The target is a restriction endonuclease from Cyanophyceae.

Target sequence: MNFKEAISATHLLKDAYRNGLQALGNYSNKVRPSDTKKCEGSVDIDAAVRGIYPNASRWDYVIGYDGTKYFIEVHSAETSEVTTVLKKFRWLKDFLVTDAPELNKQQKKRFYWISSGGNNILRGSPQARQLAQSGITLDRQLNL

Starting binder sequence: HHHKHYSKKLREKIKSYEEYRYKRYYEAIKEALIELGLEELLNDEKVHEKYYKALLKSGNKLRLLKRIILTLYENPEKKEVDFQ

This is the structural model for those sequences.
């Protein structure tokens, strides 16, 4: 099942599928595909599920590229924000199991935190250790 | 459980999702009962209703479904499972 098919099977996301990186809006320039023909589409998860999960700490986006699903959170990279992003990640993992099993089943999933500015997370902090153990990659942009 | 005033479109989206969720959870409960060796419960609609309600009360945490079922099966007087 390809990315578009997995989104189409996901009741809460099916109407939010967009071509290429269009779902990221102004943040699309933070994702740099080397081959745009390998872009499989994008979804603004936060907007798509806000009506059903209005009080949840919702994750931002997912894109498909070359058979891999990239779950993208665009968020300021401050030490105080690490807990916030980890809470969104916990919500995302539950959401994938509960509401998006076809998307969750895919072979390769990657989780990215794209910093909206510089990386100001204090080295050696407990928060930096939590992030390092989470499976989330923090970067200023996603090069594909 | 908090209520807000909802538009007609949002109420229709919520209802559509709830219908989808009911069907999805019903099938997930069937699969979990089979995997747990509780096939005698597959046609018991009261048991399905009990487990569906408990799943909703868990915050729709489908990943915990087998734990919910086993706990309630072993403690038939309970109506829900508390998680910490």
């Amino acid at each position: 099942m390809n990315f578009k098919e997995a989104i189409s099977a996901t009741h809460l996301l099916k109407d939010a599928y967009r071509n290429g990186l269009q779902a990221l809006g102004n943040y699309s320039n933070k994702v740099r595909p080397s081959d745009t023909k390998k872009c499989e589409g994008s979804v603004d998860i936060d907007a798509a599920v806000r009506g059903i999960y209005p009080n949840a700490s919702r994750w931002d986006y997912v894109i498909g590229y070359d058979g891999t699903k990239y779950f993208i959170e665009v968020h300021s990279a401050e030490t105080s924000e690490v807990t916030t992003v980890l809470k969104k990640f916990r919500w995302l993992k539950d959401f994938l199991v509960t509401d998006a099993p076809e998307l969750n089943k895919q072979q390769k999933k990657r989780f990215y935190w794209i910093s909206s500015g510089g990386n100001n997370i204090l080295r050696g902090s407990p928060q930096a250790r939590q992030l390092a153990q989470s499976g989330i990659t923090l970067d200023r942009q996603l090069n594909l | 459980h908090h209520h807000k005033h909802y538009s007609k479109k949002l109420r229709e989206k919520i209802k559509s999702y709830e219908e989808y969720r009911y069907k999805r959870y019903y099938e997930a409960i069937k699969e979990a009962l089979i995997e747990l060796g509780l096939e005698e419960l597959l046609n018991d609609e009261k048991v399905h209703e009990k487990y569906y309600k408990a799943l909703l009360k868990s915050g729709n945490k489908l990943r915990l479904l087998k734990r919910i079922i086993l706990t309630l099966y072993e403690n038939p007087e309970k109506k829900e499972v508390d998680f910490q």

Every structure and every change in binding described here is a computer model's prediction, and none comes from an experiment.

## Design 1: Y20W

The binder's Y20, on its first helix, rests against H11 in a loop of the target. What happens when Y20W enlarges the ring?

The mutation is predicted to boost binding, and this becomes the best design so far. W20 keeps the contact with the target's H11 and also reaches its D99. The broader indole ring probably covers surface that tyrosine leaves open.

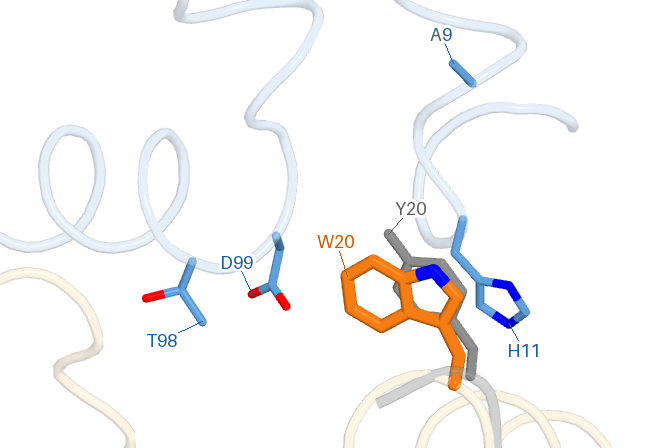
Y20W beside the target's A9, H11, T98 and D99, with the old side chain in gray, the new one in orange and target residues in blue. Throughout, dashed lines are the polar contacts of just the one model drawn; the text goes by what most predictions agree on, which may be fewer bonds.

## Design 2: Y25D

Further along that helix, the binder's Y25 lies against the target's T98. How does Y25D, a small acid in place of the ring, fare?

It scores far below the best design so far, and the model cannot settle on a bound arrangement. Aspartate likely offers too little nonpolar surface to cover the threonine, and its charge is costly to bury. Y25 stays.

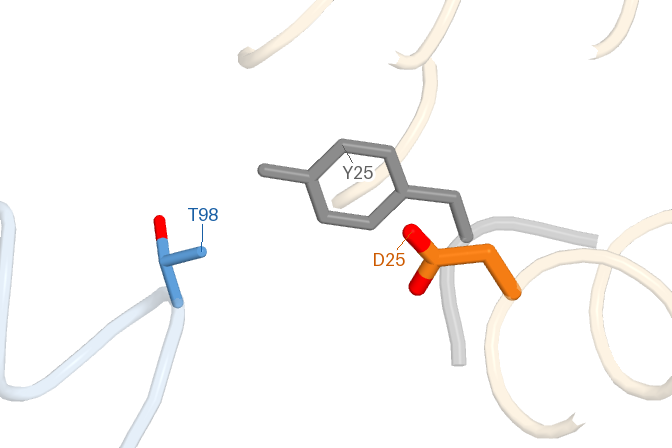
Y25D shown with the target's T98.

## Design 3: Y22H

The binder's Y22 is also on the first helix, but makes no lasting contact with the target. Does Y22H make a difference?

Predicted binding is essentially unchanged. H22 does not engage the target either, which probably explains why the exchange matters so little. The mutation is not kept.

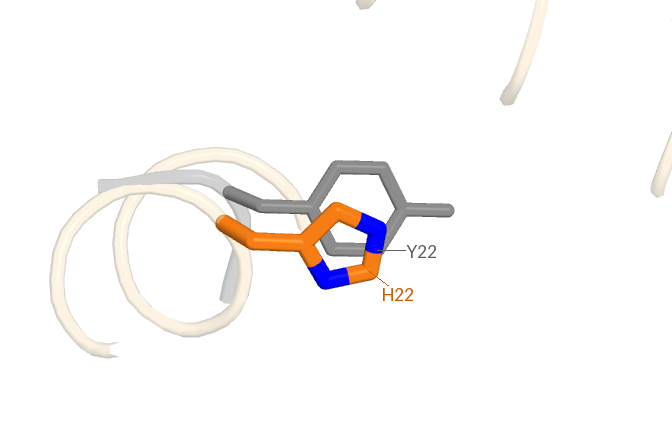
Y22H, with no target residue near enough to be drawn.

## Design 4: Y17F

The binder's Y17 nestles among the target's H11, L12, I52 and D99, and hydrogen-bonds to its Y53 and D99. What follows when Y17F removes the hydroxyl and leaves the ring?

The mutation is predicted to diminish binding sharply, so Y17 remains. No reliable complex emerges. Phenylalanine has no side-chain group to make those hydrogen bonds, which suggests that the hydroxyl anchors this helix and that a ring alone is not enough.

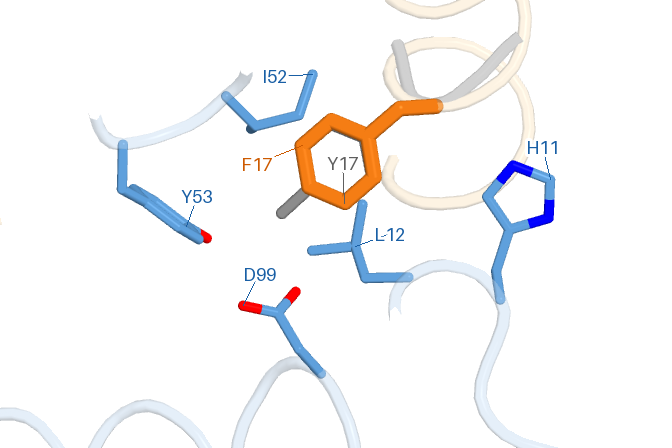
Y17F among the target's H11, L12, I52, Y53 and D99.

## Design 5: K13V

One helical turn earlier, the binder's K13 donates a hydrogen bond to the backbone of the target's A48. What does the short, nonpolar side chain of K13V do?

This design scores about level with the best design so far and is set aside. V13 gives up the hydrogen bond and only grazes the target's I52. The lysine's bond seems to be worth little, perhaps because water can replace it.

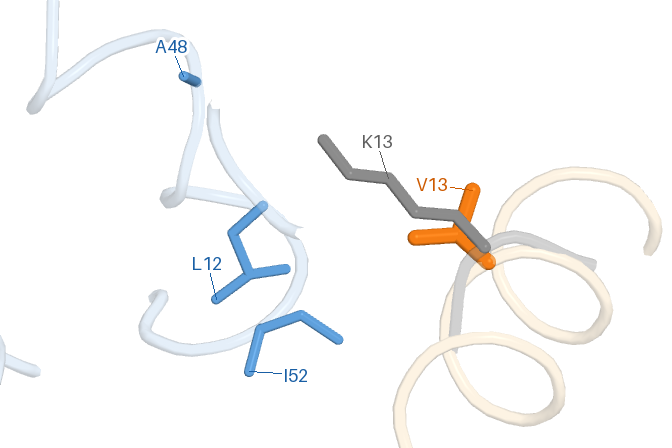
K13V near the target's L12, A48 and I52.

## Design 6: S58A

The binder's S58 sits in its second helix and has no consistent contact with the target. What comes of S58A?

A large boost in binding is predicted, making this the best design so far, with W20 and A58 together. A58 also stays clear of the target. Nearby, the binder's K61 trades its salt bridge with the target's D94 for a packing contact with the same residue.

These contacts do not explain the gain. Alanine favors helices more than serine does, so it may steady the second helix and the interface loop just after it.

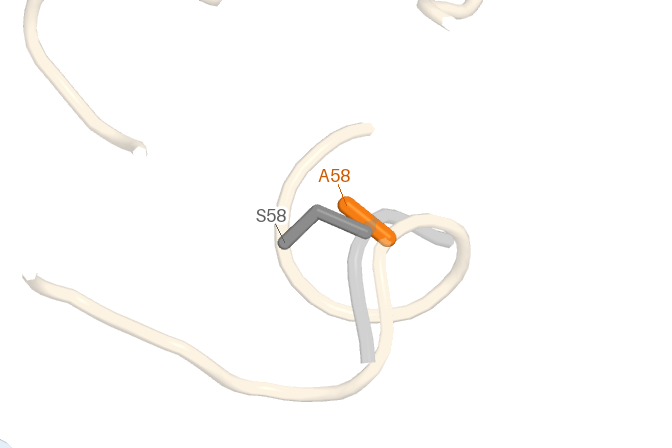
S58A, with no target residue within drawing distance.

## Design 7: L10M

Early in the first helix, the binder's L10 lies against G51, in a target helix. How does L10M, nonpolar but longer and unbranched, compare?

It scores well below the best design so far and is dropped. The model gives no trustworthy placement for the binder. Glycine has no side chain, so a partner must fit close to the backbone, and leucine's compact shape may do that better than flexible methionine.

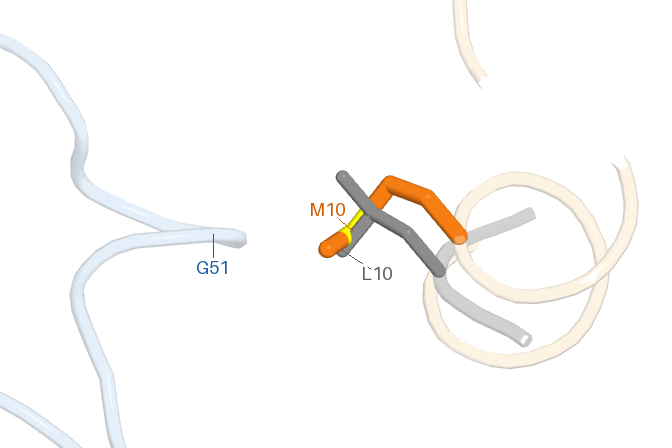
L10M opposite the target's G51.

## Design 8: L10N

With the binder's L10 again facing the target's G51, what does L10N do with a polar side chain of similar size?

Predicted binding falls steeply, and the docked position is again uncertain. Asparagine is less hydrophobic than leucine and less suited to a helix. Since methionine also fares poorly, shape probably matters here as well as nonpolar character. L10 is retained.

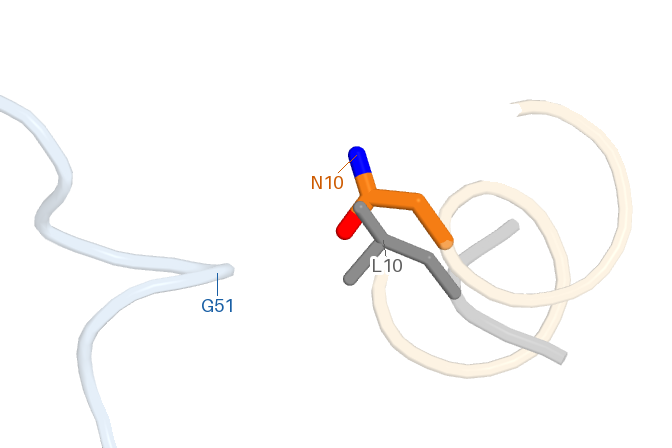
L10N next to the target's G51.

## Design 9: W20Y

The binder's W20 spans the target's H11 and D99. Now that A58 is present, what is the effect of W20Y, which restores the original residue?

The reversal is predicted to diminish binding greatly. Y20 touches the target's H11 but no longer its D99, mirroring the first design. The larger ring's reach appears to count with or without A58, and W20 is carried forward.

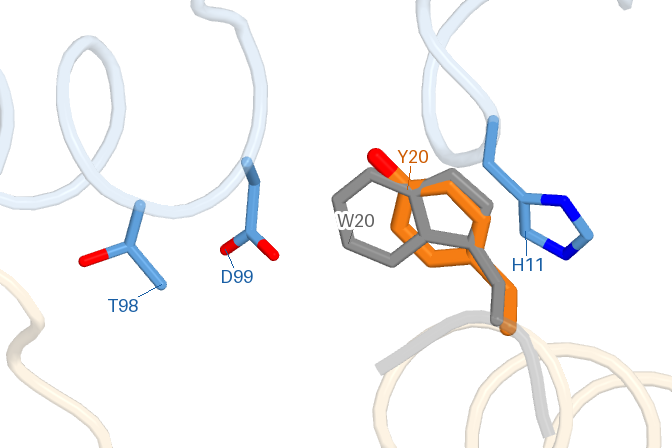
W20Y with the target's H11, T98 and D99.

## Design 10: R24Y

On the first helix, the binder's R24 hydrogen-bonds to the backbone of the target's V97 and T98 and leans on its P101. How does an aromatic residue do here, in R24Y?

The design scores far below the best design so far, and R24 stays. Y24 keeps the bond to the target's V97 and the contact with P101, but lies against T98 without bonding to it. Elsewhere, the binder's Y25 loses touch with the target's T98, its L62 loses a backbone hydrogen bond to T98, and its K61 parts from the target's D94.

Arginine can donate to several backbone carbonyls at the end of a helix. The stiff tyrosine ring cannot match that and probably pushes neighboring contacts apart.

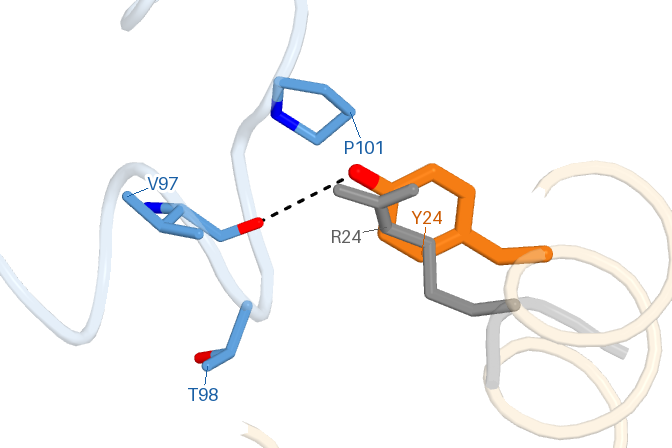
R24Y alongside the target's V97, T98 and P101.

## Design 11: L62S

In the third helix, the binder's L62 presses against the target's T98 and hydrogen-bonds to it through its own backbone. What happens when L62S makes the side chain small and polar?

The model predicts greatly diminished binding, so the leucine is kept. S62 merely brushes the target's V97. The binder's Y25 also comes away from the target's T98, and its K61 from D94. Serine has the same backbone yet loses the hydrogen bond, suggesting that leucine's bulk holds this whole patch in place.

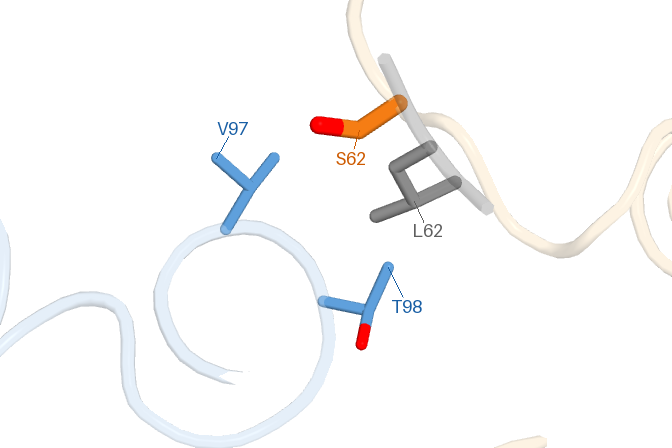
L62S near the target's V97 and T98.

## Design 12: Y25F

The binder's Y25 still rests on the target's T98. What does Y25F, which takes away only the hydroxyl, do?

It scores above the best design so far and takes its place, adding F25 to W20 and A58. F25 maintains the contact with the target's T98. The binder's S16 gains a backbone hydrogen bond to the target's H11, and its N60 gains a hydrogen bond to the target's Y53.

Unlike the binder's Y17, this tyrosine makes no hydrogen bond to the target. A wholly nonpolar ring may therefore seat more comfortably, letting the surrounding residues settle closer.

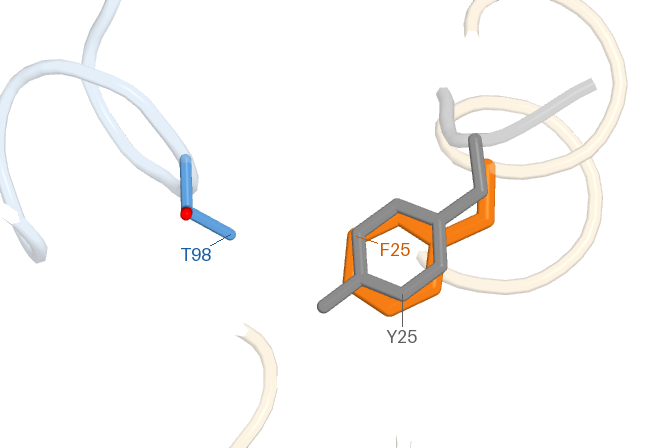
Y25F against the target's T98.

## Design 13: F25R

The binder's F25 now covers the target's T98. How does the long, positive side chain of F25R compare?

The mutation is predicted to diminish binding severely, with no dependable model of the complex, and F25 remains. Both an acid and a base have now scored poorly here, while both aromatic rings hold the contact. The site probably calls for an uncharged, nonpolar face.

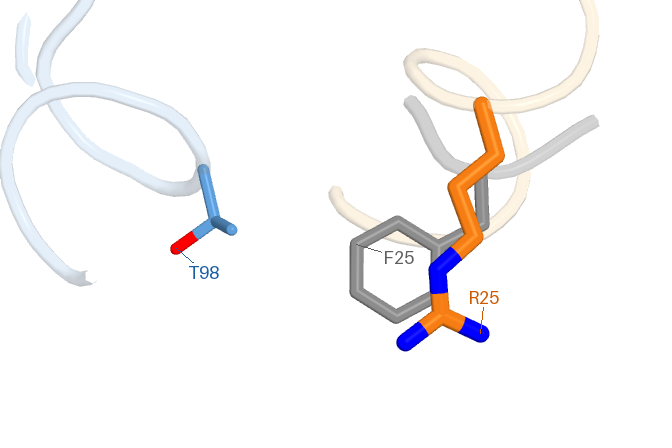
F25R beside the target's T98.

## Design 14: S16Q

The binder's S16, on the first helix, hydrogen-bonds to the target's H11 through both side chain and backbone. What changes with the longer polar residue of S16Q?

This design scores below the best design so far and is not adopted. Q16 only skims the target's H11 and K14. The binder's N60 gains a packing contact with the target's Y53, but its Y17 loses the hydrogen bond to Y53, and its K13 loses the one to the target's A48. Glutamine is probably too long for this close approach and shifts the helix.

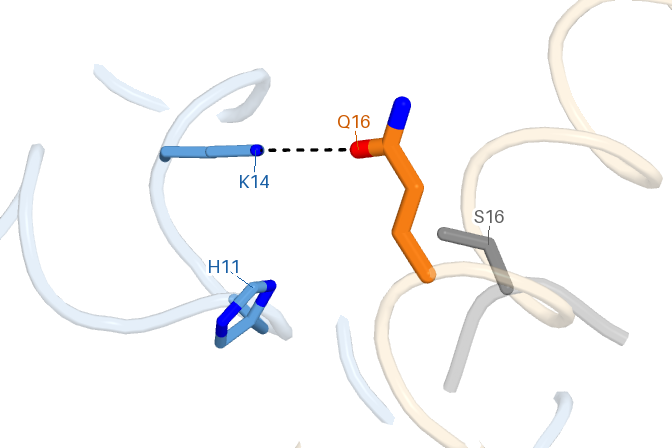
S16Q with the target's H11 and K14.

## Design 15: L10H

In the best design so far, the binder's L10 makes only glancing contact with the target's G51. What does L10H bring?

Binding is predicted to be much diminished, and the binder's position cannot be assigned with confidence. L10 stays. So light a contact does not explain why methionine, asparagine and histidine all do so poorly. Leucine may also help maintain the binder's own structure, though that is conjecture.

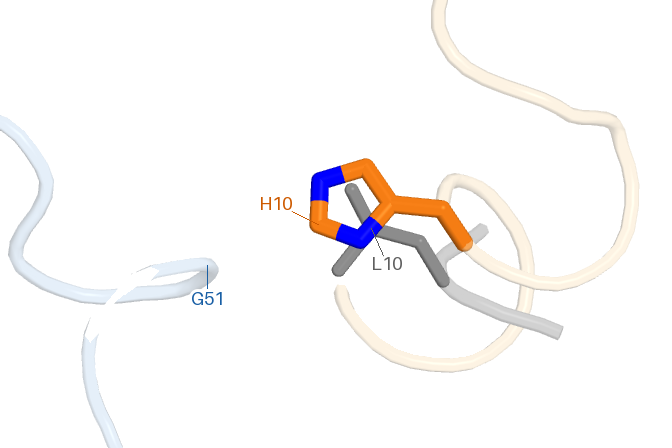
L10H across from the target's G51.

## Design 16: W20R

The binder's W20 lies across the target's H11 and D99. How does W20R, placing a positive charge near that aspartate, fare?

It scores far below the best design so far, leaving W20 in place. The model finds no convincing binding mode, so there is no evidence of a salt bridge. Together with the tyrosine results, this suggests that a broad, rigid ring matters more here than a complementary charge.

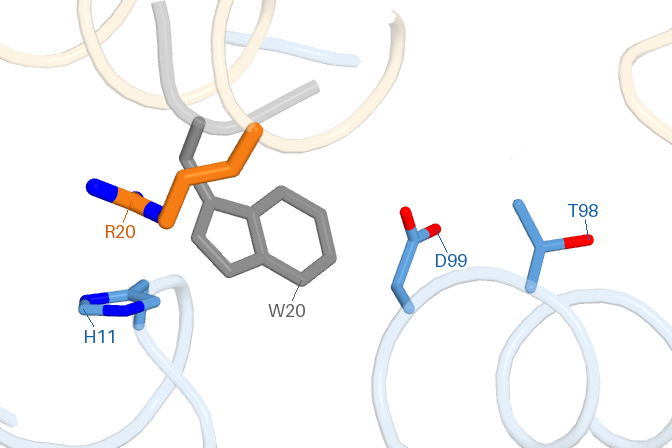
W20R near the target's H11, T98 and D99.

## Design 17: N60T

In the loop before the third helix, the binder's N60 hydrogen-bonds to the target's Y53 and, through its backbone, to the target's T98. What is the result of N60T?

Predicted binding drops sharply, no bound structure can be trusted, and N60 is kept. Threonine may be too short to reach the target's Y53. Its branched side chain also tolerates fewer turn conformations than asparagine does, so it could distort the loop.

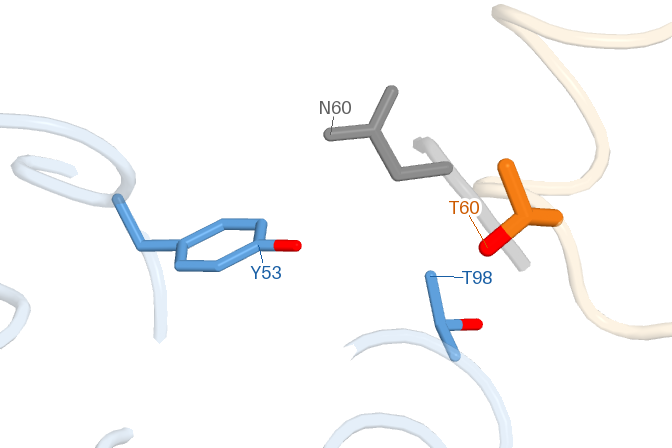
N60T laid onto the earlier design's pose, with the target's Y53 and T98.

## What this target wants

The best design overall is Y20W/Y25F/S58A, which scores far above the starting binder and has a confidently predicted interface.

Final binder sequence: HHHKHYSKKLREKIKSYEEWRYKRFYEAIKEALIELGLEELLNDEKVHEKYYKALLKAGNKLRLLKRIILTLYENPEKKEVDFQ

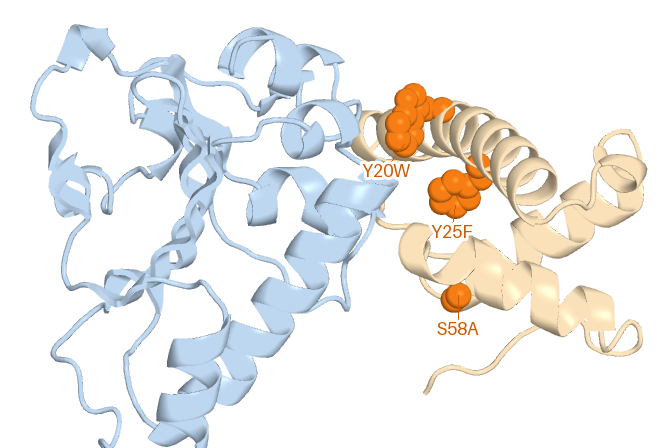
The whole final complex, with the target in pale blue, the binder in pale orange and the side chains that differ from the start as orange spheres.

Around the target's H11 and D99, the predictions favor tyrosine at binder position 17, with a hydroxyl for the target's Y53 and D99, and tryptophan at 20 for its broad ring. At binder position 16 they prefer a short serine that can hydrogen-bond to the target's H11.

Around the target's T98, they favor nonpolar cover from the binder's F25 and L62, along with hydrogen bonds from its R24 and N60. The binder's I14 against the target's I52, and its K61 and R63 at the target's D94, complete the interface but were not varied. Leucine at binder position 10 and alanine at 58 are also favored, possibly for structural reasons, while 13 and 22 each tolerate the one substitution tried.

The predictions argue against a charge at binder position 25, arginine or a smaller ring at 20, and removing the hydroxyl at 17. They also disfavor glutamine at 16, tyrosine at 24, threonine at 60, serine at 62 and every replacement tried for the binder's L10.